# Substitutions in a nanobody against holo-ACP synthase

The target is holo-ACP synthase from Micrococcales, possibly a single domain of it.

Target sequence: MILRNGVDIVDLTDLQRRMDRSQNDLLAAFLTKAEQDYVNGRVDRAGTRWAAKEATMKSLGLGLDVIGPHDVEVVDNGGAPGLILHGGAIRRARELNLTIWTLSLSHTPQFAIASVVAFGESHA

Starting nanobody, numbered sequentially along the chain: QVQLQESGGGLVQPGGSLRLSCAASGTDFMFRAMGWYRQAPGKERELVASISSSGSTDYAESVEGRFTISRDNVKNTLYLQMNSLKPEDTAMYYCRDSNSGSWGQGTQVTVSS

Structure prediction before any mutation:
């Protein structure tokens, strides 16, 4: 069995300041188009997505490829948030045999946090 | 079009230090995850260090404790501080982000007595 986790916290005051200066470029740089639509300019939603991407990348660690924020997509499944992995992230998850992912998000006016746990069976 | 430009390589003695730089273009540098790769003669390229947009770092076991990746989001520059260099660190070094298509020319690091 393999168990990996990641956690990340984002300063929403700092993120809001950066969004005020260059919102479209900033959000496109780390959010997929679907995520941008969901976030709809809200700093709390952008912050939880950023935290989730960072937490997921931490859970995967160093592999063969640089893993970027577009390789980790947060989806809204009508309740609990979920993850879709792409590119380097899904390749690394396969290397580690991580098949079950759980994500939890929270925020205050000042901070957004994400917690990721990933689980898999060790198989040859 | 040139996206990333490596520099700072050279010839050093074992135990020496070098700092590599990677100049990046574009206004979204601060949000990119970045990495340093190296390729030694007769070997495949390997990722030796990575840094997330938030500054979280990760390292290959072979360089951990000796190399430090960092970024300057004002100058749009990625760095690799290489200390306690060994002959085994001799390689062409490249920087990349997760979106890079083709490899640049890199910067040569040679550690030789």
């Amino acid at each position: 069995m393999i168990l990996r986790n990641g956690v990340d916290i984002v300063d929403l005051t700092d993120l809001q300041r950066r969004m005020d200066r260059s919102q479209n470029d900033l959000l496109a740089a780390f959010l997929t188009k679907a995520e941008q639509d969901y976030v709809n300019g809200r700093v709390d939603r952008a912050g939880t997505r950023w935290a989730a991407k960072e937490a997921t990348m931490k859970s995967l660690g160093l592999g063969l490829d640089v893993i970027g924020p577009h390789d980790v997509e947060v989806v809204d499944n009508g309740g609990a948030p979920g993850l879709i992995l792409h590119g380097g992230a899904i390749r690394r998850a396969r290397e580690l045999n991580l098949t079950i992912w759980t994500l939890s998000l929270s925020h205050t006016p000042q901070f957004a946090i994400a917690s990721v746990v990933a689980f898999g069976e060790s198989h040859a | 079009q040139v996206q990333l430009q490596e520099s700072g390589g050279g010839l050093v003695q074992p135990g020496g230090s070098l700092r590599l730089s990677c100049a990046a273009s574009g206004t979204d540098f601060m949000f990119r995850a970045m990495g340093w790769y190296r390729q030694a003669p007769g070997k495949e390229r390997e990722l030796v260090a990575s840094i997330s947009s938030s500054g979280s770092t990760d390292y290959a076991e072979s360089v951990e404790g000796r190399f430090t990746i960092s970024r300057d989001n004002v100058k749009n520059t990625l760095y690799l501080q290489m200390n306690s260099l060994k002959p085994e660190d001799t390689a062409m070094y490249y920087c990349r982000d997760s979106n890079s298509g083709s490899w640049g020319q890199g910067t040569q690091v040679t550690v030789s007595s």

Every structure described here, like every gain, loss or lack of change in affinity, is a computational estimate rather than a measurement.

## 1. Serine 52 to asparagine

Changing serine 52 to asparagine, in the binder's CDR2, is expected to reduce affinity sharply. Ser52 hydrogen-bonds to target Glu54, whereas the mutant cannot be placed reliably on the target. Asparagine also forms hydrogen bonds, but its longer amide may not reproduce the hydroxyl's geometry. The starting design remains the incumbent, the best so far.

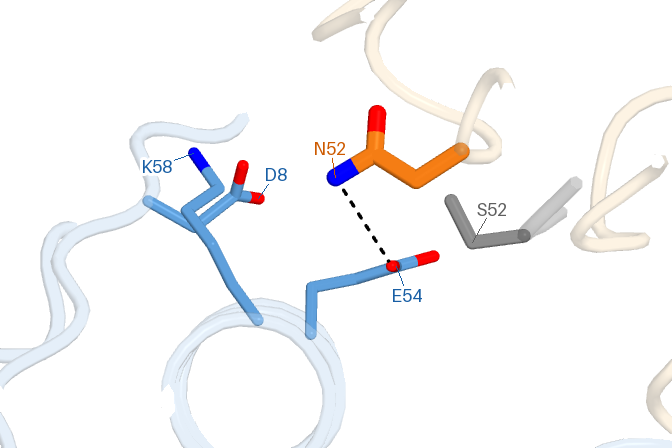
Serine 52 (gray) to asparagine (orange), with target Asp8, Glu54 and Lys58 in blue. Throughout, dashed lines are the polar contacts of just the one model drawn; some don't hold up in repeat predictions, and the text doesn't count them.

## 2. Serine 52 to alanine

Serine 52 to alanine is also expected to reduce affinity greatly. Alanine lacks the hydroxyl that bonds to target Glu54, and the binding mode becomes uncertain. Since a smaller residue is unlikely to cause crowding, the hydroxyl itself probably matters. Serine stays.

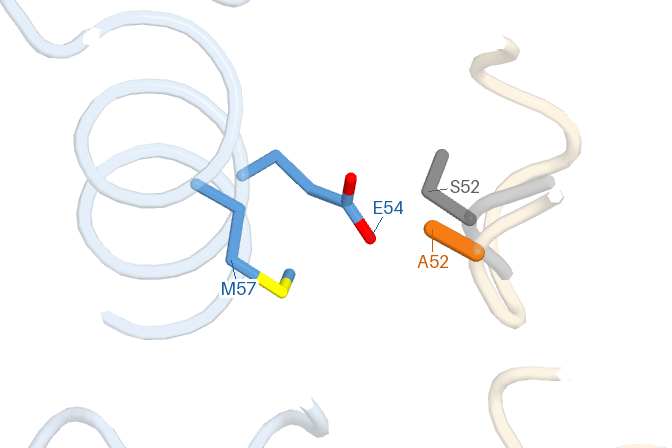
Serine 52 to alanine, beside target Glu54 and Met57.

## 3. Serine 98 to glutamate

In CDR3, serine 98 to glutamate is expected to reduce affinity markedly. Ser98 rests against target Val66, while the mutant has no dependable docked structure. A long, charged side chain may be hard to accommodate beside this hydrophobic residue. The incumbent stands.

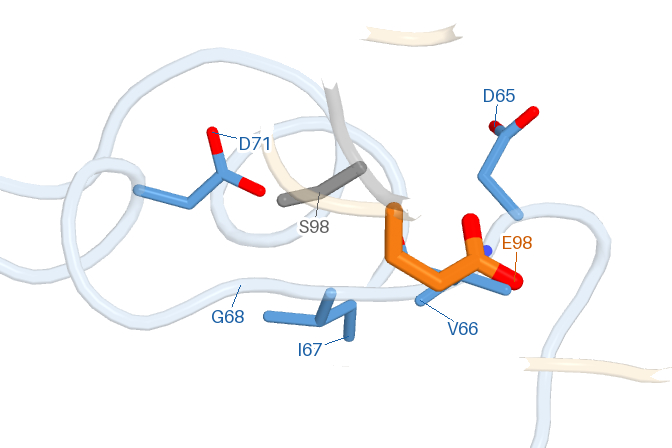
Serine 98 to glutamate, overlaid on the earlier design's pose, with target Asp65, Val66, Ile67 and Asp71.

## 4. Serine 98 to histidine

A large reduction in affinity is expected from serine 98 to histidine. Serine's contact with target Val66 again gives way to an uncertain placement. Histidine is mostly neutral, so size may be the problem it shares with glutamate. Ser98 is retained.

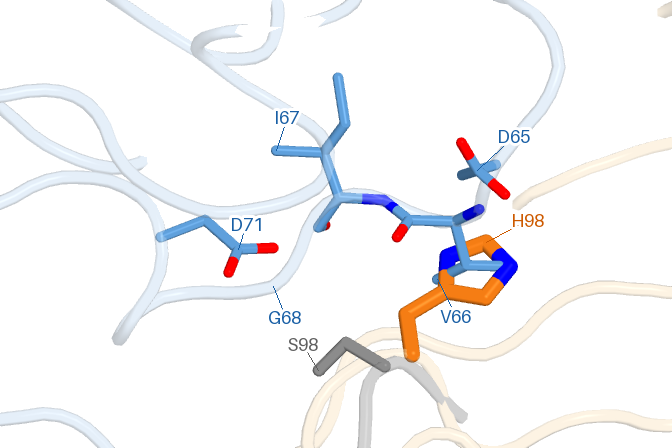
Serine 98 to histidine, superimposed on the earlier design's pose, near target Asp65 through Gly68.

## 5. Methionine 34 to phenylalanine

Methionine 34 to phenylalanine, in CDR1, is expected to leave affinity about the same. Both residues only graze target Val66, so the ring seems to have little to gain. The incumbent keeps Met34.

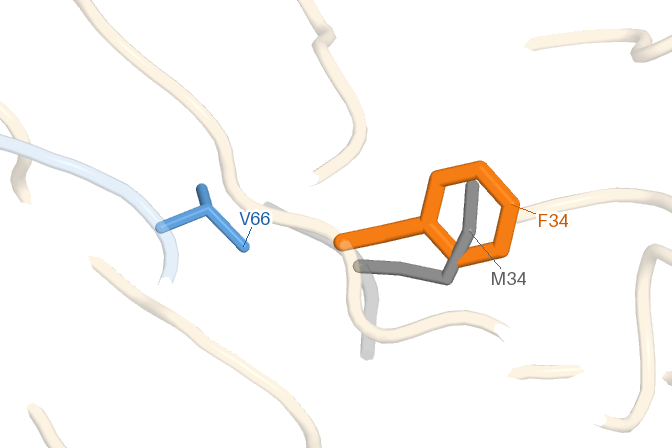
Methionine 34 to phenylalanine, with target Val66.

## 6. Aspartate 28 to asparagine

The CDR1 substitution of aspartate 28 to asparagine is expected to reduce affinity severely. Asp28 makes only a glancing contact with target Ala29, and the mutant's orientation is unresolved. The change removes a charge while nearly preserving shape, but the contacts do not explain so large an effect. It is discarded.

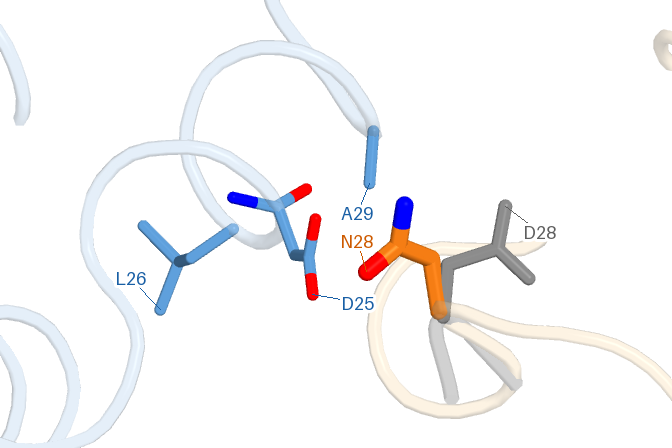
Aspartate 28 to asparagine, overlaid on the earlier design's pose, with target Asp25, Leu26 and Ala29.

## 7. Substitutions at positions 31, 52 and 56

Together, phenylalanine 31 to methionine, serine 52 to threonine and serine 56 to tyrosine are expected to enhance affinity. In CDR1, Phe31 lies against target Leu26, Ala29 and Trp50. The more flexible Met31 keeps these partners and also reaches target Phe30.

In CDR2, Thr52 preserves the hydrogen bond to target Glu54 and, with an extra methyl group, also meets target Met57. Tyr56 lies against target Lys58, which serine hardly reaches, and an aromatic ring suits lysine's hydrocarbon stem. Each substitution adds packing, but none can be credited alone. This mutant becomes the incumbent.

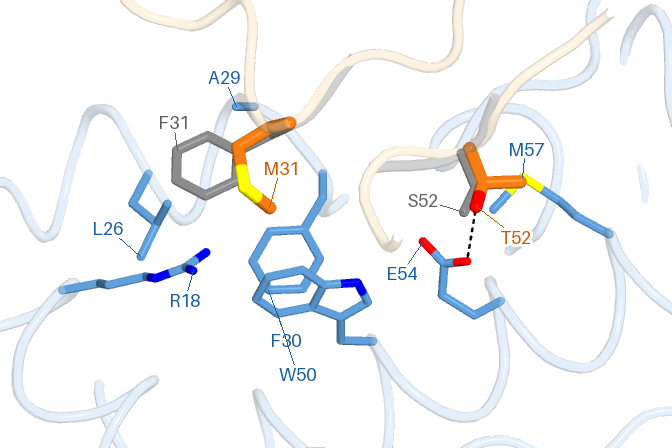
Phenylalanine 31 to methionine and serine 52 to threonine, with target Leu26, Ala29, Phe30, Trp50, Glu54 and Met57.

## 8. Tyrosine 56 to glutamate

Tyrosine 56 to glutamate is expected to reduce affinity substantially. Like tyrosine, Glu56 contacts target Lys58, and it even adds a salt bridge to it. However, it also brings negative charge near target Asp8. That repulsion, perhaps with the loss of the ring, may outweigh the new pairing, so a charge must be judged against all its neighbors. Tyr56 stays.

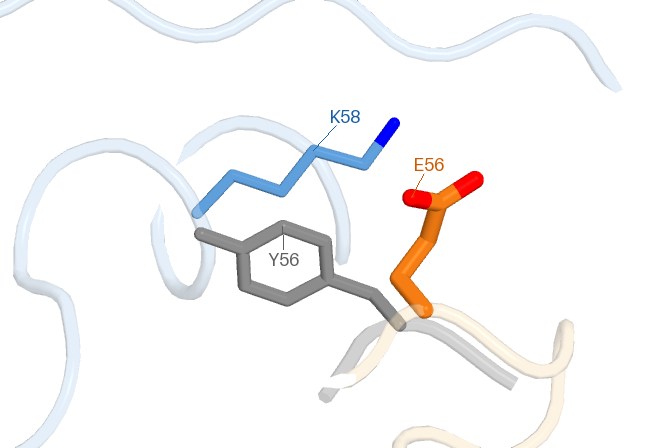
Tyrosine 56 to glutamate, beside target Lys58.

## 9. Threonine 52 to aspartate

Affinity is expected to fall steeply with threonine 52 to aspartate. Threonine's hydrogen bond to target Glu54 and its contact with target Met57 disappear, and Asp52 presses against the similarly charged Glu54. Replacing a hydrogen-bond donor with a repelling group plausibly explains the loss, despite new contact between binder Ser53 and target Trp50. Thr52 is kept.

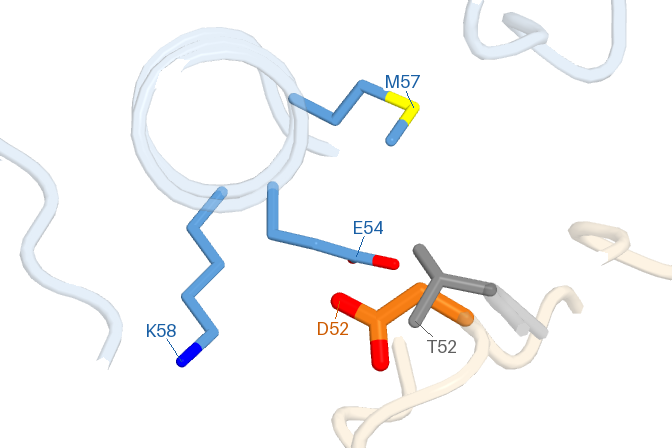
Threonine 52 to aspartate, with target Glu54, Met57 and Lys58.

## 10. Alanine 33 to tryptophan

Little change in affinity is expected from alanine 33 to tryptophan, in CDR1. Alanine skims the target from Val66 to Pro69. Tryptophan settles against target Lys53, Glu54, Met57, Ile67, Gly68 and Pro69, and hydrogen-bonds to Glu54. Binder Ser53 gains contact with target Trp50 and a backbone hydrogen bond to Glu54, while binder Asn99 bonds to the backbone of target Ala29.

There are costs, however. Binder Met31 loses target Ala29, binder Leu47 loses target Asp65, and binder Tyr37 gives up its hydrogen bond to the backbone of target Val66. Gains and losses appear to cancel, and Ala33 remains.

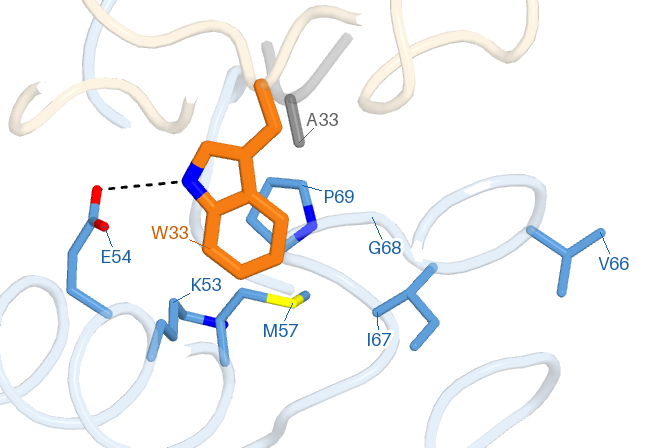
Alanine 33 to tryptophan, among target Lys53, Glu54, Met57 and Val66 through Pro69.

## 11. Serine 53 to lysine

Serine 53 to lysine, in CDR2, is expected to reduce affinity strongly. Serine hydrogen-bonds to target Glu54. Lysine leans on target Trp50 and Glu54 without forming a salt bridge, and binder Thr52 loses contact with target Met57. The mutant may be paying to bury a poorly paired charge. The incumbent is unchanged.

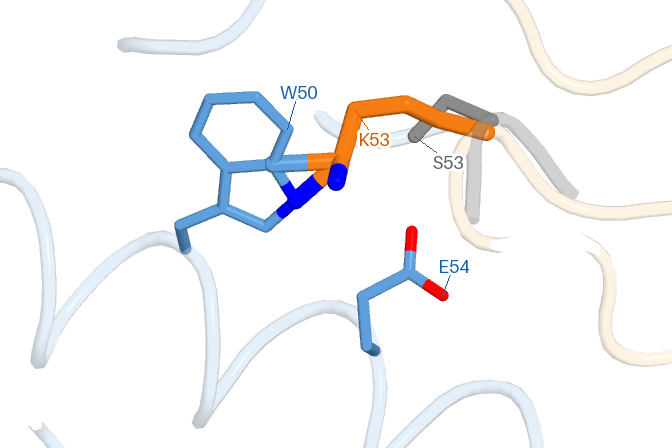
Serine 53 to lysine, with target Trp50 and Glu54.

## 12. Serine 54 to glycine

Serine 54 to glycine, also in CDR2, is expected to enhance affinity. Binder Ser54 touches target Glu54 and hydrogen-bonds to it through both side chain and backbone. Glycine retains only the backbone bond, so the contacts do not explain the gain, although its conformational freedom might relieve strain in the loop. Gly54 joins the incumbent.

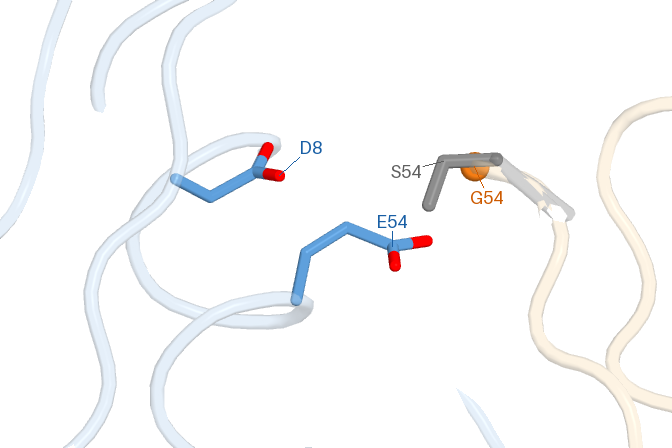
Serine 54 to glycine, near target Asp8 and Glu54.

## 13. Substitutions at positions 28, 50 and 58

Combining aspartate 28 to tyrosine, serine 50 to glutamate and aspartate 58 to valine is expected to reduce affinity greatly. In the incumbent, Asp28 now sits against target Ala29. In CDR2, Ser50 brushes target Leu62, while Asp58 contacts target Gly61 and Leu62 and hydrogen-bonds to the latter's backbone.

The mutant yields no trustworthy complex. Valine's side chain cannot make that hydrogen bond, and glutamate would put charge near a leucine, but the three effects cannot be separated. None is carried forward.

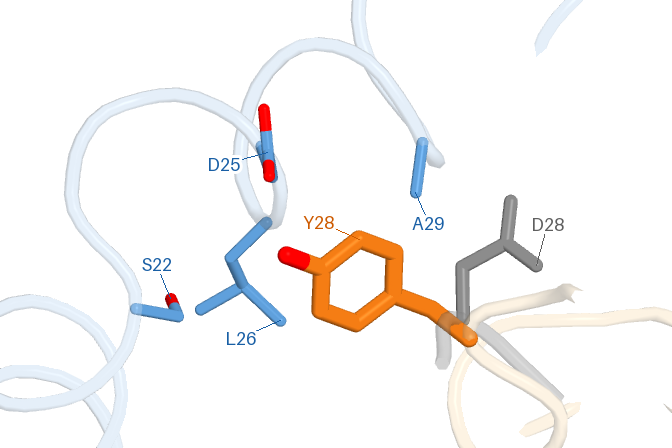
Aspartate 28 to tyrosine, overlaid on the earlier design's pose, with target Ser22, Asp25, Leu26 and Ala29.

## 14. Methionine 34 to leucine

Methionine 34 to leucine is expected to be roughly neutral for affinity. One hydrophobic residue replaces another, and contact with target Val66 stays marginal. Met34 is retained.

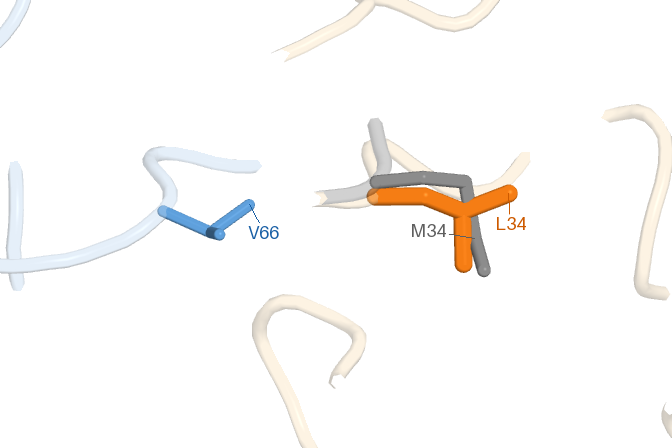
Methionine 34 to leucine, near target Val66.

## 15. Methionine 34 to tryptophan

With methionine 34 to tryptophan, affinity is expected to hold about steady. Even this large ring, like methionine, scarcely reaches target Val66, suggesting that the side chain here contributes little to the interface. The incumbent stands.

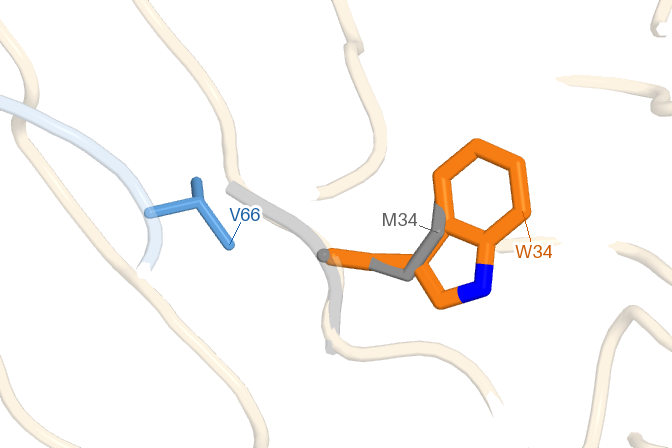
Methionine 34 to tryptophan, alongside target Val66.

## 16. Serine 53 to methionine

Serine 53 to methionine is expected to enhance affinity. In the incumbent, Ser53 hydrogen-bonds to target Trp50 and Glu54. Methionine trades these side-chain bonds for packing against target Trp50, Glu54, Met57 and Pro69, while its backbone bonds to Glu54. Lysine is similarly long and flexible, so methionine's advantage probably lies in bringing no charge to this largely hydrophobic patch. This mutant is the new incumbent.

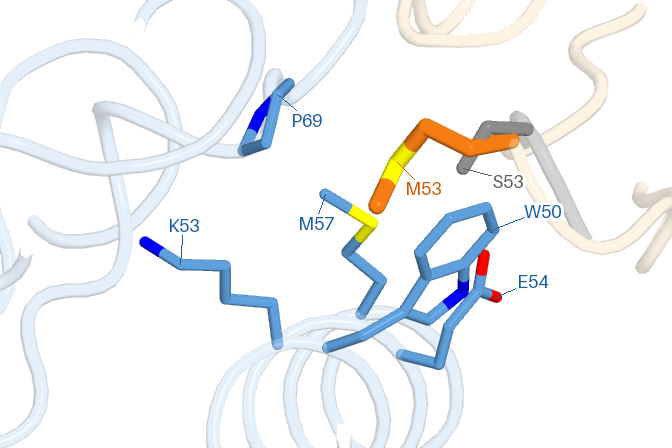
Serine 53 to methionine, with target Trp50, Lys53, Glu54, Met57 and Pro69.

## 17. Substitutions at positions 34, 53 and 56

Methionine 34 to threonine, methionine 53 to histidine and tyrosine 56 to tryptophan are jointly expected to reduce affinity sharply. Binder position 34 still only grazes target Val66. His53 keeps methionine's packing partners, adds target Lys53, and hydrogen-bonds to target Glu54 and the backbone of target Trp50. Trp56 retains target Lys58, adds target Gly61, and bonds through its backbone to Glu54. Elsewhere, binder Met30 loses contact with target Arg18.

These mostly richer contacts do not readily explain the decline. Burying polar histidine could be costly, but no single substitution can be blamed. All three are dropped.

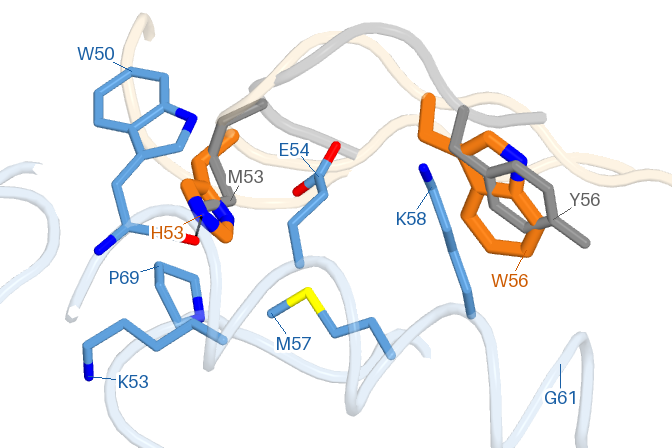
Methionine 53 to histidine and tyrosine 56 to tryptophan, with target Trp50, Lys53, Glu54, Met57, Lys58, Gly61 and Pro69.

## 18. Serine 98 to aspartate

A large loss of affinity is expected for serine 98 to aspartate. Serine's packing against target Val66 is replaced by a faint contact with target Ile67, and binder Met53 loses target Met57. Taken with glutamate and histidine, this suggests that the position suits a small, uncharged residue. Ser98 stays.

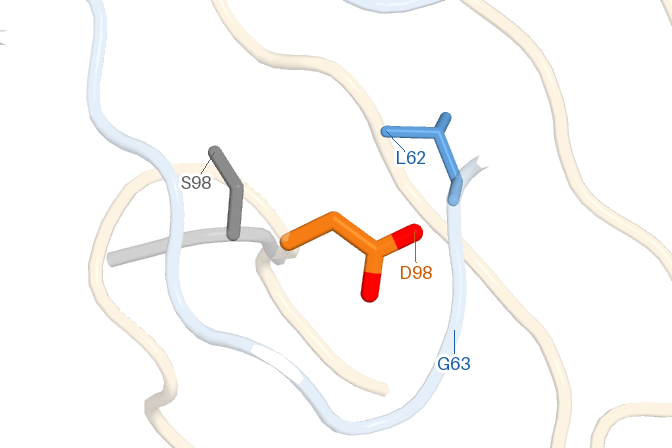
Serine 98 to aspartate, with the old binder overlaid on the new pose and target Leu62 and Gly63 drawn.

## 19. Glycine 35 to aspartate

Glycine 35 to aspartate, in CDR1, is expected to reduce affinity severely. Gly35 lies just within reach of target Val66, and the mutant cannot be positioned with confidence. There may be neither room nor a partner for a carboxylate here. The incumbent keeps glycine.

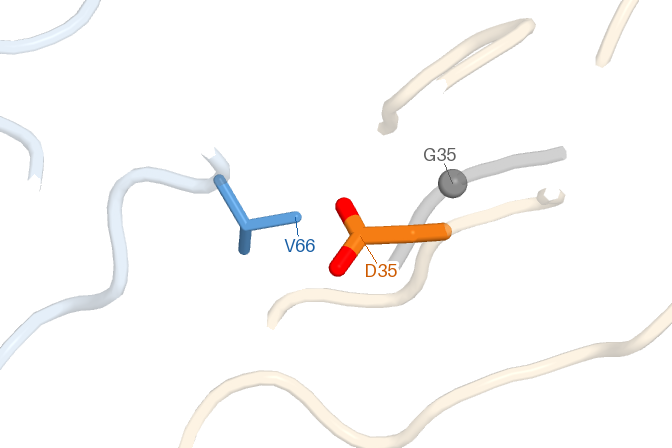
Glycine 35 to aspartate, beside target Val66.

## The final design and what the target favors

The best design overall is mutant 16, which is expected to have much higher affinity than the starting nanobody and has a confidently predicted interface. It carries phenylalanine 31 to methionine, serine 52 to threonine, serine 53 to methionine, serine 54 to glycine and serine 56 to tyrosine.

Final sequence: QVQLQESGGGLVQPGGSLRLSCAASGTDFMMRAMGWYRQAPGKERELVASITMGGYTDYAESVEGRFTISRDNVKNTLYLQMNSLKPEDTAMYYCRDSNSGSWGQGTQVTVSS

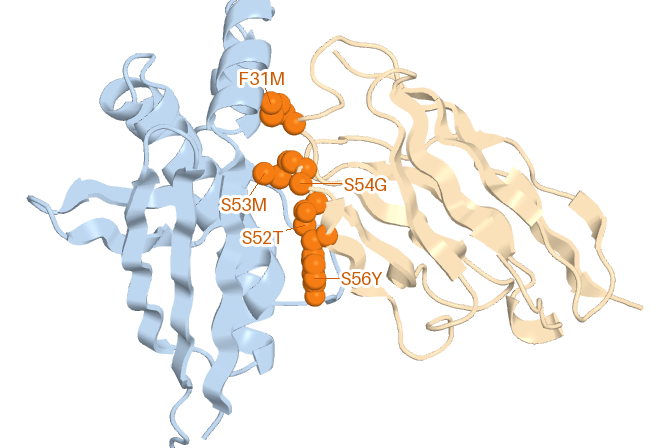
The whole final complex, with the target pale blue, the binder pale orange and side chains that differ from the start as orange spheres.

The predictions favor a CDR2 that surrounds target Glu54 with neutral hydrogen-bond donors: a small hydroxyl side chain at binder position 52, and the backbone at 53 and 54. Methionine is preferred at 53, where it reaches target Trp50, Met57 and Pro69, and glycine at 54. The favored binder also has Met31 against the target's hydrophobic Leu26, Ala29, Phe30 and Trp50, and aromatic Tyr56 against target Lys58, though these two are introduced only together with Thr52.

Along the target loop from Gly61 to Val66, the favored design keeps Asp58, a small neutral Ser98, and the framework residues Tyr37 and Leu47, which are never varied. Binder Asp28 and Gly35 are also best retained, whereas position 34 accepts several hydrophobic residues and position 33 tolerates tryptophan.

The predictions disfavor acidic side chains at binder positions 35, 52, 56 and 98, lysine at 53, histidine at 98, and loss of the hydroxyl at 52. They favor chemistry that suits each patch of the target over simply adding contacts.